User: The target is a PIN domain-containing protein from Cyanophyceae, and the binder is a nanobody.

Target: MKRLIDSCILIDHFNGITQATVYLKAHRDESYISVITKAEVLIGFDDDNSFEKAGELLSHFPLIDLDVNITDLVIQIRREQIKKKATKQPNKKVIQWKLPDAIQAAIALYYNLKLVTRNTQDFDLNQHPFIEIPYTI

Starting nanobody: QVQLQESGGGLVQAGGSLRLSCAASGSTISEFNMTWYRQAPGKQREWVATMWEDGDKFYASSVEGRFTLSRDNAKNTVYLQMNSLKPEDTAVYYCNLGDREDMYWGQGTQVTVSS

Computed backbone of the complex, before any changes:
């Protein structure tokens, strides 16, 4: 199974979290990043040397752009979530993804990838089987 | 030379059921993810359901609880069981098999749900 790596995994690696480094090394030949991941990771580096080193590491991942197919899928999923919220029972929590999360999920779904993330608050594994949680901290 | 052939479409009254099939040749379906899409005339293509190679399944909210994915590895075929059909389910249904680097599409099968 090919994987889409969410920003938090790469941020963990750059912050010295060993589990992230081990995970990325073990799966390097089967992992993609999106343009969302690239942007979110690299804007966090204000030192030019660290920025260039981080960019070099990310360049080893095949990069997935956004296109109309991904956009249409984001629209479909988000409209379904909004409709569920509008008709929910008062005590029932309904998932509402922030736009960057919705884009990552849509990329994973469209290209048949597992989305690798530690973000358990915005994803329900029972309803979103394409989500992989690689480790806990 | 992977080829996909959808079948099982037709005309059905609202509340009825149909089972769509996607038969693959030139590949082993359990090594790939499979997705059903549908498209009604004048509308954008809509995601319906995805089965991962490990057998996990994910459904669009509009069909969840009514549609069920299954597969038969011996026949190299994936199925979409569609129950409680509604007129808004009327579309051409396409199967897709593969991943980022190798994606294969069928020709589609028409489903028409009359009120």
């Amino acid at each position: 199974m090919k994987r889409l790596i969410d920003s938090c995994i790469l941020i963990d690696h750059f912050n010295g979290i060993t589990q992230a480094t081990v995970y990325l090394k073990a799966h390097r030949d089967e992992s993609y990043i999106s343009v969302i991941t690239k942007a979110e990771v690299l804007i966090g580096f204000d030192d030019d040397n660290s920025f260039e080193k981080a960019g070099e590491l990310l360049s080893h991942f095949p990069l997935i752009d956004l296109d109309v197919n991904i956009t249409d899928l984001v629209i479909q999923i988000r409209r379904e979530q909004i409709k569920k919220k509008a008709t929910k029972q008062p005590n029932k929590k309904v998932i509402q993804w922030k736009l960057p999360d919705a884009i990552q999920a849509a990329i994973a779904l469209y290209y048949n990838l597992k989305l690798v993330t530690r973000n358990t608050q915005d994803f329900d594994l029972n309803q979103h089987p394409f989500i992989e949680i690689p480790y806990t901290i | 030379q992977v080829q996909l052939q959808e079948s099982g479409g037709g005309l059905v009254q609202a509340g009825g059921s149909l089972r769509l099939s996607c038969a693959a040749s030139g590949s082993t379906i359990s090594e790939f993810n499979m997705t059903w899409y549908r498209q009604a005339p004048g509308k954008q293509r809509e995601w319906v359901a995805t089965m991962w190679e490990d057998g996990d399944k994910f459904y669009a909210s509009s069909v969840e609880g009514r549609f069920t994915l299954s597969r038969d590895n011996a026949k190299n075929t994936v199925y979409l069981q569609m129950n409680s059909l509604k007129p808004e389910d009327t579309a051409v249904y396409y199967c897709n098999l593969g991943d980022r680097e190798d994606m294969y599409w069928g020709q589609g099968t028409q489903v028409t749900v009359s009120s």

Where is the site?

Advisor: It spans target helices carrying Leu73, Leu109, Tyr110 and Tyr111, loops carrying Asn112, Pro129 and Phe130, and a strand carrying Lys114. Numbering is sequential along each chain, not an antibody scheme. All structures and binding effects here are model predictions, not measurements.

User: What does R100V do?

Advisor: Arg100, in the binder's CDR3, has no lasting target contact. With valine, computed binding goes up, and this mutant becomes the parent sequence. Val100 rests against target Tyr32, Tyr111 and Leu113, with a backbone-to-backbone hydrogen bond to Tyr111. This largely nonpolar patch probably suits a compact hydrophobic residue better than a long, charged one.

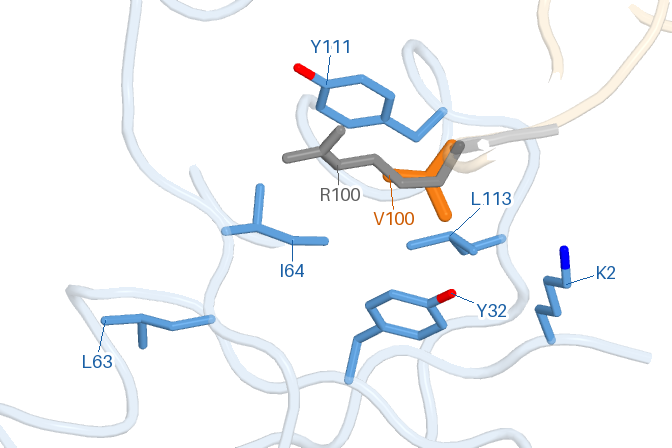
R100V near target Tyr32, Tyr111 and Leu113, with the old side chain gray, the new one orange and target residues blue. Dashes in these pictures mark polar contacts in a single prediction; some don't hold up in repeat predictions, and the text doesn't count them.

User: And D56Y?

Advisor: Asp56 in CDR2 forms a salt bridge with target Lys114 and touches Pro129. Computed binding is about level, so the parent sequence stays. Tyr56 still meets Pro129, but binder positions 54 and 56 both lose their bridges to Lys114, suggesting that these add little net benefit.

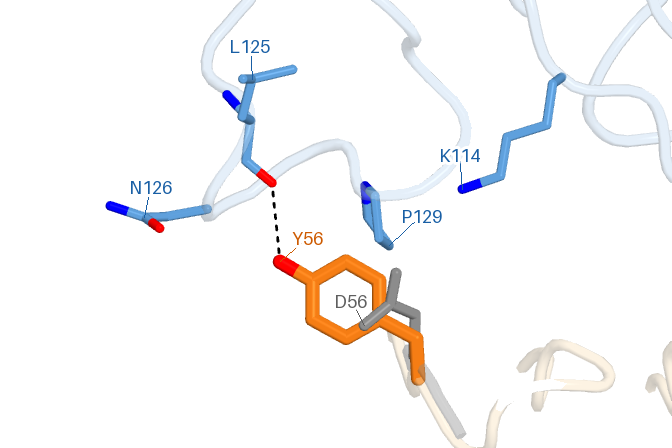
D56Y beside target Lys114 and Pro129.

User: What about M103Y?

Advisor: Met103 in CDR3 lies against target Tyr111. The mutant is less likely to bind, by the model, and is dropped. It has no reliable predicted placement, so contacts cannot explain why.

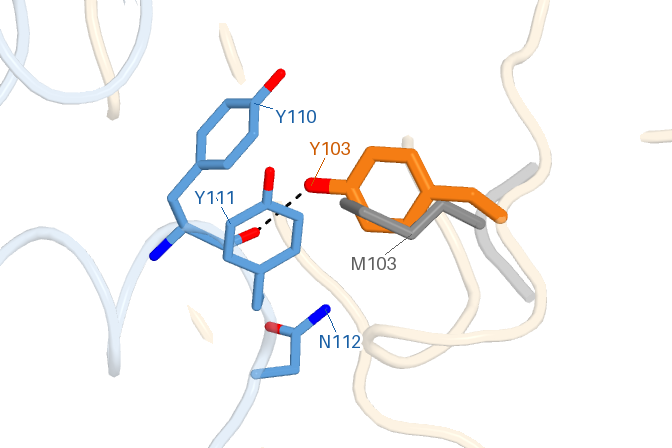
M103Y near target Tyr110, Tyr111 and Asn112.

User: How does W52F fare?

Advisor: Trp52 in CDR2 contacts target Leu109, Lys114, Pro129 and Phe130. Computed binding rises sharply, and the change is kept. Phe52 retains Pro129 and Phe130, while binder framework Trp47 now reaches Leu109. The smaller ring may let the surfaces settle together.

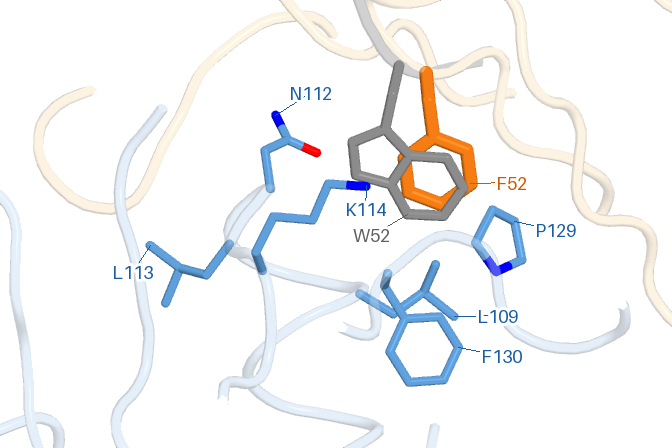
W52F among target Leu109, Pro129 and Phe130.

User: What happens with G98R?

Advisor: Gly98 in CDR3 hydrogen-bonds through its backbone to target Asn112. The change is computed to be favorable and joins the parent sequence. Arg98 lies against target Tyr110, binder Asn33 gains hydrogen bonds to the backbone of target Leu109 and Tyr110, and binder Trp47 reaches target Ile77. These gains plausibly outweigh lost packing at target Pro129 and a lost salt bridge to target Lys2.

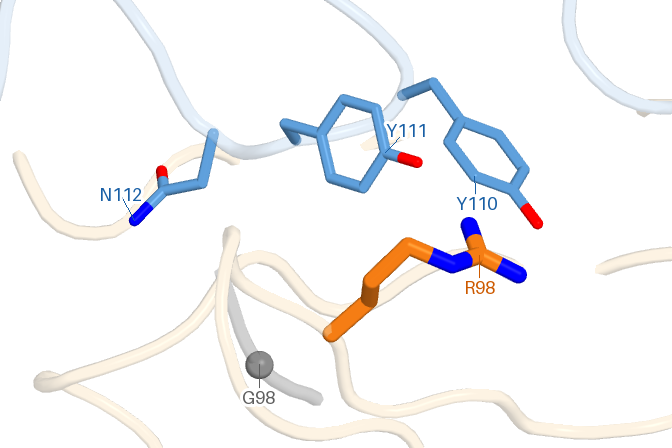
G98R beside target Tyr110, Tyr111 and Asn112.

User: And F32Y+D56G+V100I?

Advisor: Binder Phe32, in CDR1, grazes target Asn112; binder Asp56 meets Lys114 and Pro129; and binder Val100 contacts target Tyr32, Tyr111 and Leu113. The model finds this mutant more likely to bind, so all three changes carry forward. The binder's new Tyr32 and Gly56 make only glancing contact, Ile100 trades target Leu113 for Ile64, and binder Phe52 and Phe58 regain Pro129. Improved nonpolar packing may be responsible, but no single change can be credited.

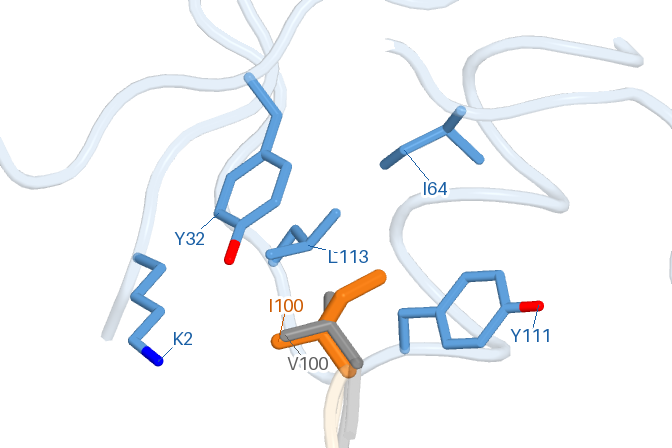
V100I among target Tyr32, Ile64 and Tyr111.

User: What does F52Y do?

Advisor: Binder Phe52 now touches target Met1, Leu109, Asn112, Pro129 and Phe130. Computed binding falls steeply, and phenylalanine stays. Tyr52 keeps only Pro129 and Phe130, and hydrogen bonds vanish from binder Glu53 to Asn112 and from binder Asn33 to target Tyr110. There seems to be little room for the added hydroxyl.

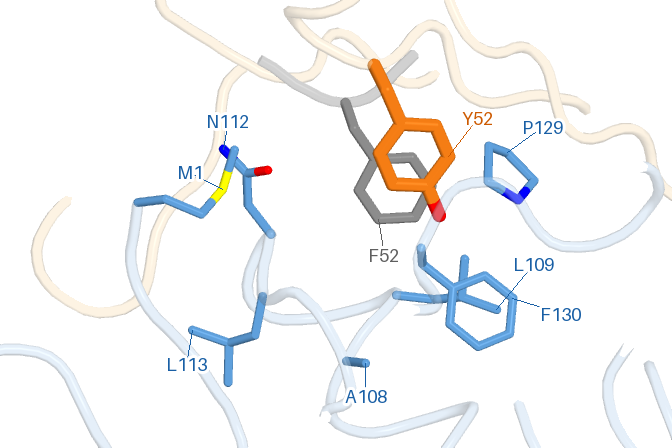
F52Y among target Leu109, Asn112, Pro129 and Phe130.

User: How about R98I?

Advisor: Binder Arg98 lies against target Tyr110 and hydrogen-bonds to its backbone and side chain. Isoleucine is computed to be strongly unfavorable and is not kept. It still touches Tyr110, but those bonds disappear, as does binder Asn33's bond to that residue. A short, branched side chain probably cannot replace arginine's reach and polarity.

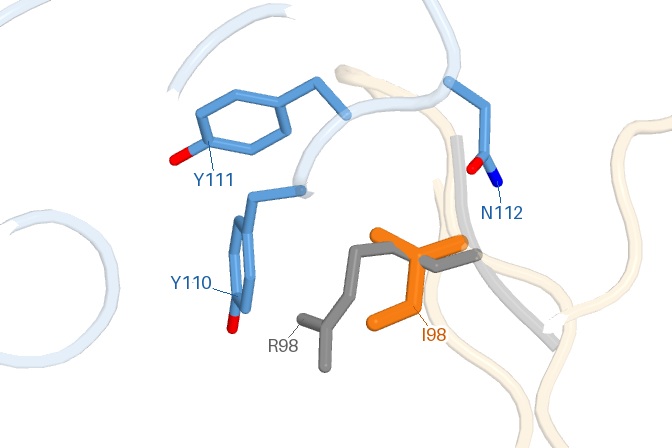
R98I near target Tyr110 and Tyr111.

User: What comes of F52H+E53I+K57I?

Advisor: In CDR2, Phe52 sits among target Leu109, Phe130 and their neighbors; Glu53 touches target Met1 and hydrogen-bonds to Asn112; and Lys57 skims target Pro129. This mutant is far less likely to bind, by the model, leaving the parent sequence in place. No dependable arrangement emerges. A more polar ring and a lost side-chain hydrogen bond could both matter, but their effects cannot be separated.

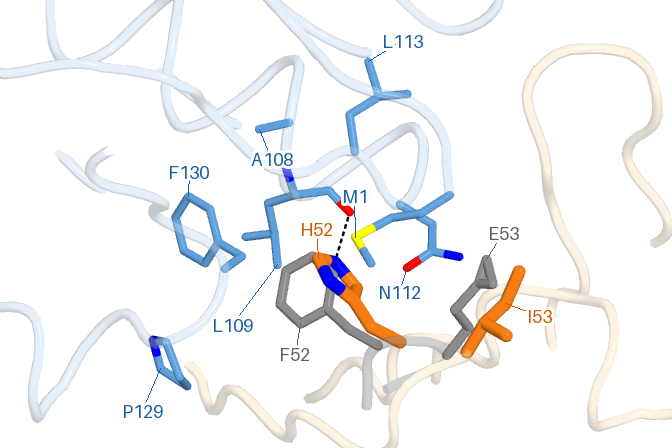
F52H+E53I near target Met1, Asn112 and Phe130.

User: And N33L+I100V?

Advisor: Asn33 in CDR1 bonds to the backbone of target Leu109 and Tyr110 and touches Asn112, while binder Ile100 contacts target Tyr32, Ile64 and Tyr111. Computed binding goes down greatly, and the pair is discarded. The model cannot place this mutant with confidence. Leucine's side chain cannot hydrogen-bond, and valine was tolerated earlier, so N33L is the likelier cause, though it is not tested alone.

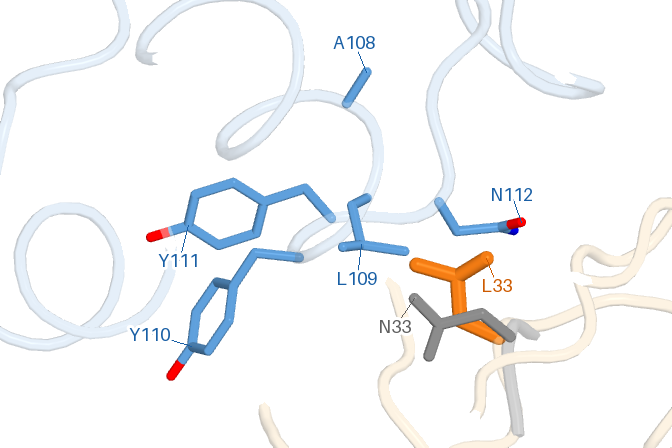
N33L, overlaid on the parent sequence's pose, near target Leu109, Tyr110 and Asn112.

User: What about I100F?

Advisor: Binder Ile100 sits against target Tyr32, Ile64 and Tyr111. The model makes binding much less likely with phenylalanine, so isoleucine remains. Phe100 touches the same residues, but binder Asn33 loses both bonds to the target backbone and binder Trp47 leaves target Leu109. The bulkier ring may shift the nanobody.

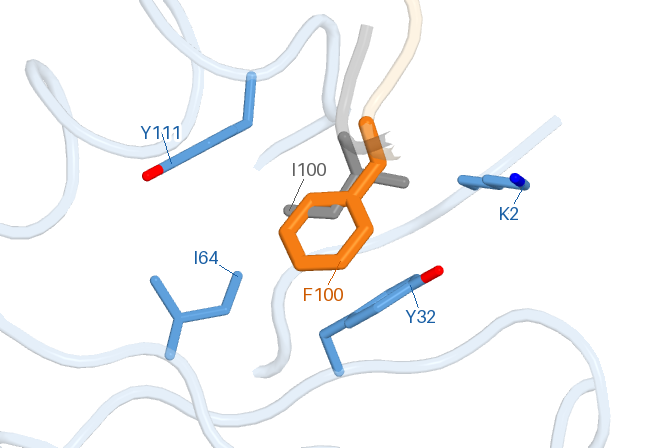
I100F among target Tyr32, Ile64 and Tyr111.

User: What happens with F52W?

Advisor: Binder Phe52 contacts target Met1, Leu109, Asn112, Pro129 and Phe130. Restoring tryptophan is computed to be highly unfavorable, and the parent sequence stands. Trp52 gains a hydrogen bond to the backbone of target Leu113 but leaves Met1 and Asn112, and binder Asn33 and Glu53 lose the same bonds as with tyrosine. Extra bulk again appears to disturb neighboring contacts.

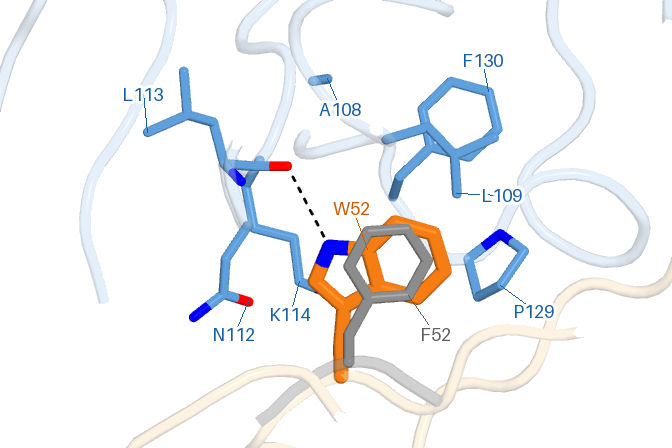
F52W near target Leu109, Leu113, Pro129 and Phe130.

User: And T50D?

Advisor: Thr50 in CDR2 rests on target Leu109. Computed binding drops heavily, so threonine is retained. The mutant's placement is uncertain, but burying a negative charge against leucine would probably be costly.

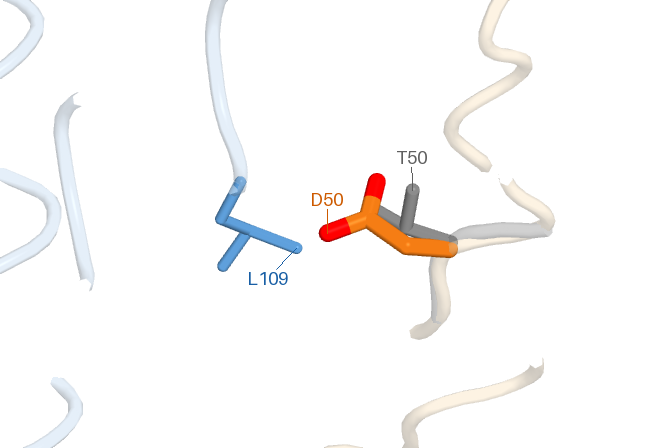
T50D, overlaid on the parent sequence's pose, beside target Leu109.

User: How does E53S+K57T fare?

Advisor: Binder Glu53 touches target Met1 and Asn112, bonding to the latter through both backbone and side chain, while binder Lys57 brushes target Pro129. Computed binding goes up, and both changes enter the parent sequence. Ser53 preserves both bonds, and Thr57 remains marginal. Binder Glu46 also no longer sits near target Glu80, which may ease repulsion. Neither change is tested alone.

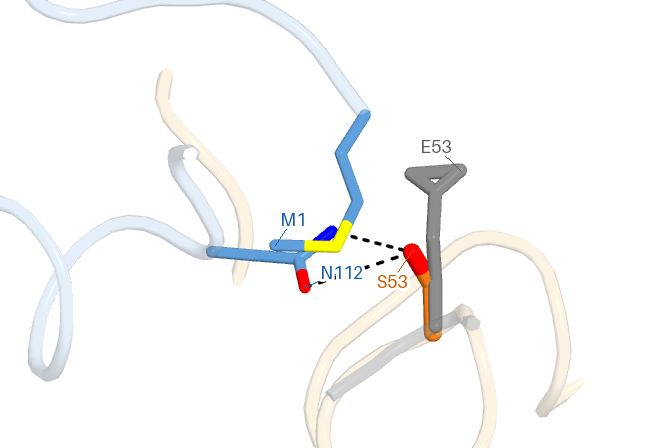
E53S beside target Met1 and Asn112.

User: What does R98V do?

Advisor: Binder Arg98 now lies against target Tyr110 and Tyr111. By the model, the mutant is much less likely to bind, and arginine stays. Val98 reaches only Tyr111; although binder Met103 picks up Tyr110, binder Asn33 loses its bond there, and binder Glu46 again approaches target Glu80. As with isoleucine, a short, branched residue seems unable to support the surrounding contacts.

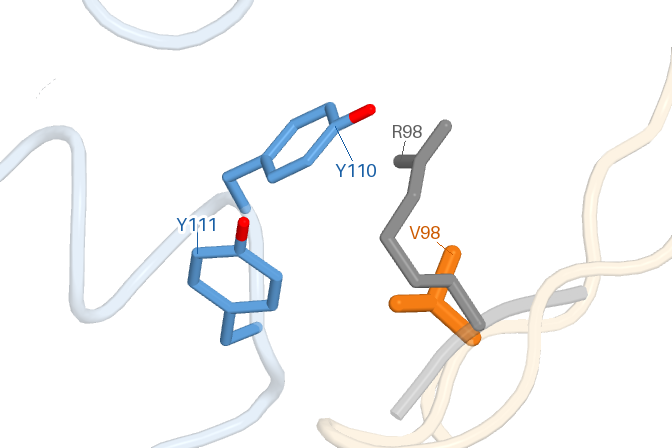
R98V beside target Tyr110 and Tyr111.

User: And I29F?

Advisor: Ile29 in CDR1 makes no persistent target contact. Computed binding is essentially unchanged, and the parent sequence is retained. Phe29 makes none either, which probably explains the indifference.

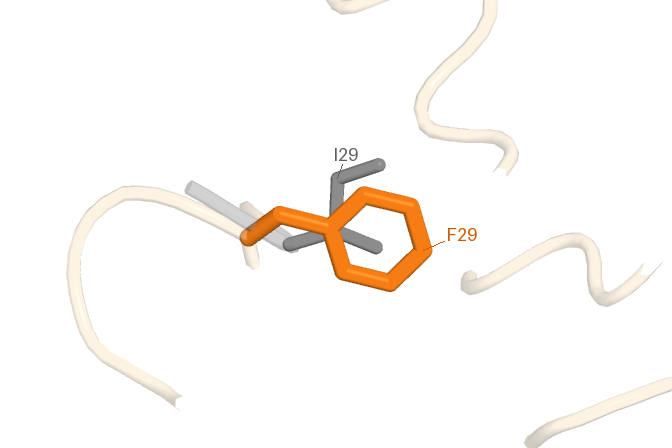
I29F, with no target residue near enough to draw.

User: Which design comes out best?

Advisor: The one carrying F32Y+W52F+E53S+D56G+K57T+G98R+R100I. By the model, it is far more likely to bind than the starting nanobody, and its interface is confidently predicted.

Final nanobody: QVQLQESGGGLVQAGGSLRLSCAASGSTISEYNMTWYRQAPGKQREWVATMFSDGGTFYASSVEGRFTLSRDNAKNTVYLQMNSLKPEDTAVYYCNLRDIEDMYWGQGTQVTVSS

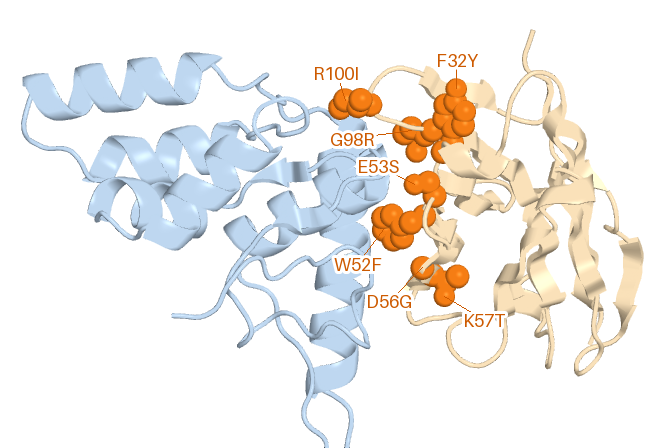
The final complex, with the target pale blue, the binder pale orange and side chains that differ from the start as orange spheres.

User: What does this target want from a binder?

Advisor: The predictions favor hydrophobic side chains of closely matched size: phenylalanine at binder position 52 against target Leu109, Pro129 and Phe130, and isoleucine or valine at 100 against target Tyr32 and Tyr111. Binder Trp47, Thr50 and Phe58 complete the packing around Leu109.

They also favor a long arginine at 98 beside target Tyr110, asparagine at 33 to bond with the target backbone, and a hydrogen-bonding residue such as serine at 53 facing target Asn112. Binder Asp54, Glu64 and Glu101 pair with target Lys114, Lys84 and Lys2 respectively, though the Lys114 bridge looks dispensable.

The predictions argue against tyrosine or tryptophan at 52, phenylalanine at 100, tyrosine at 103, short branched residues at 98 and a negative charge at 50.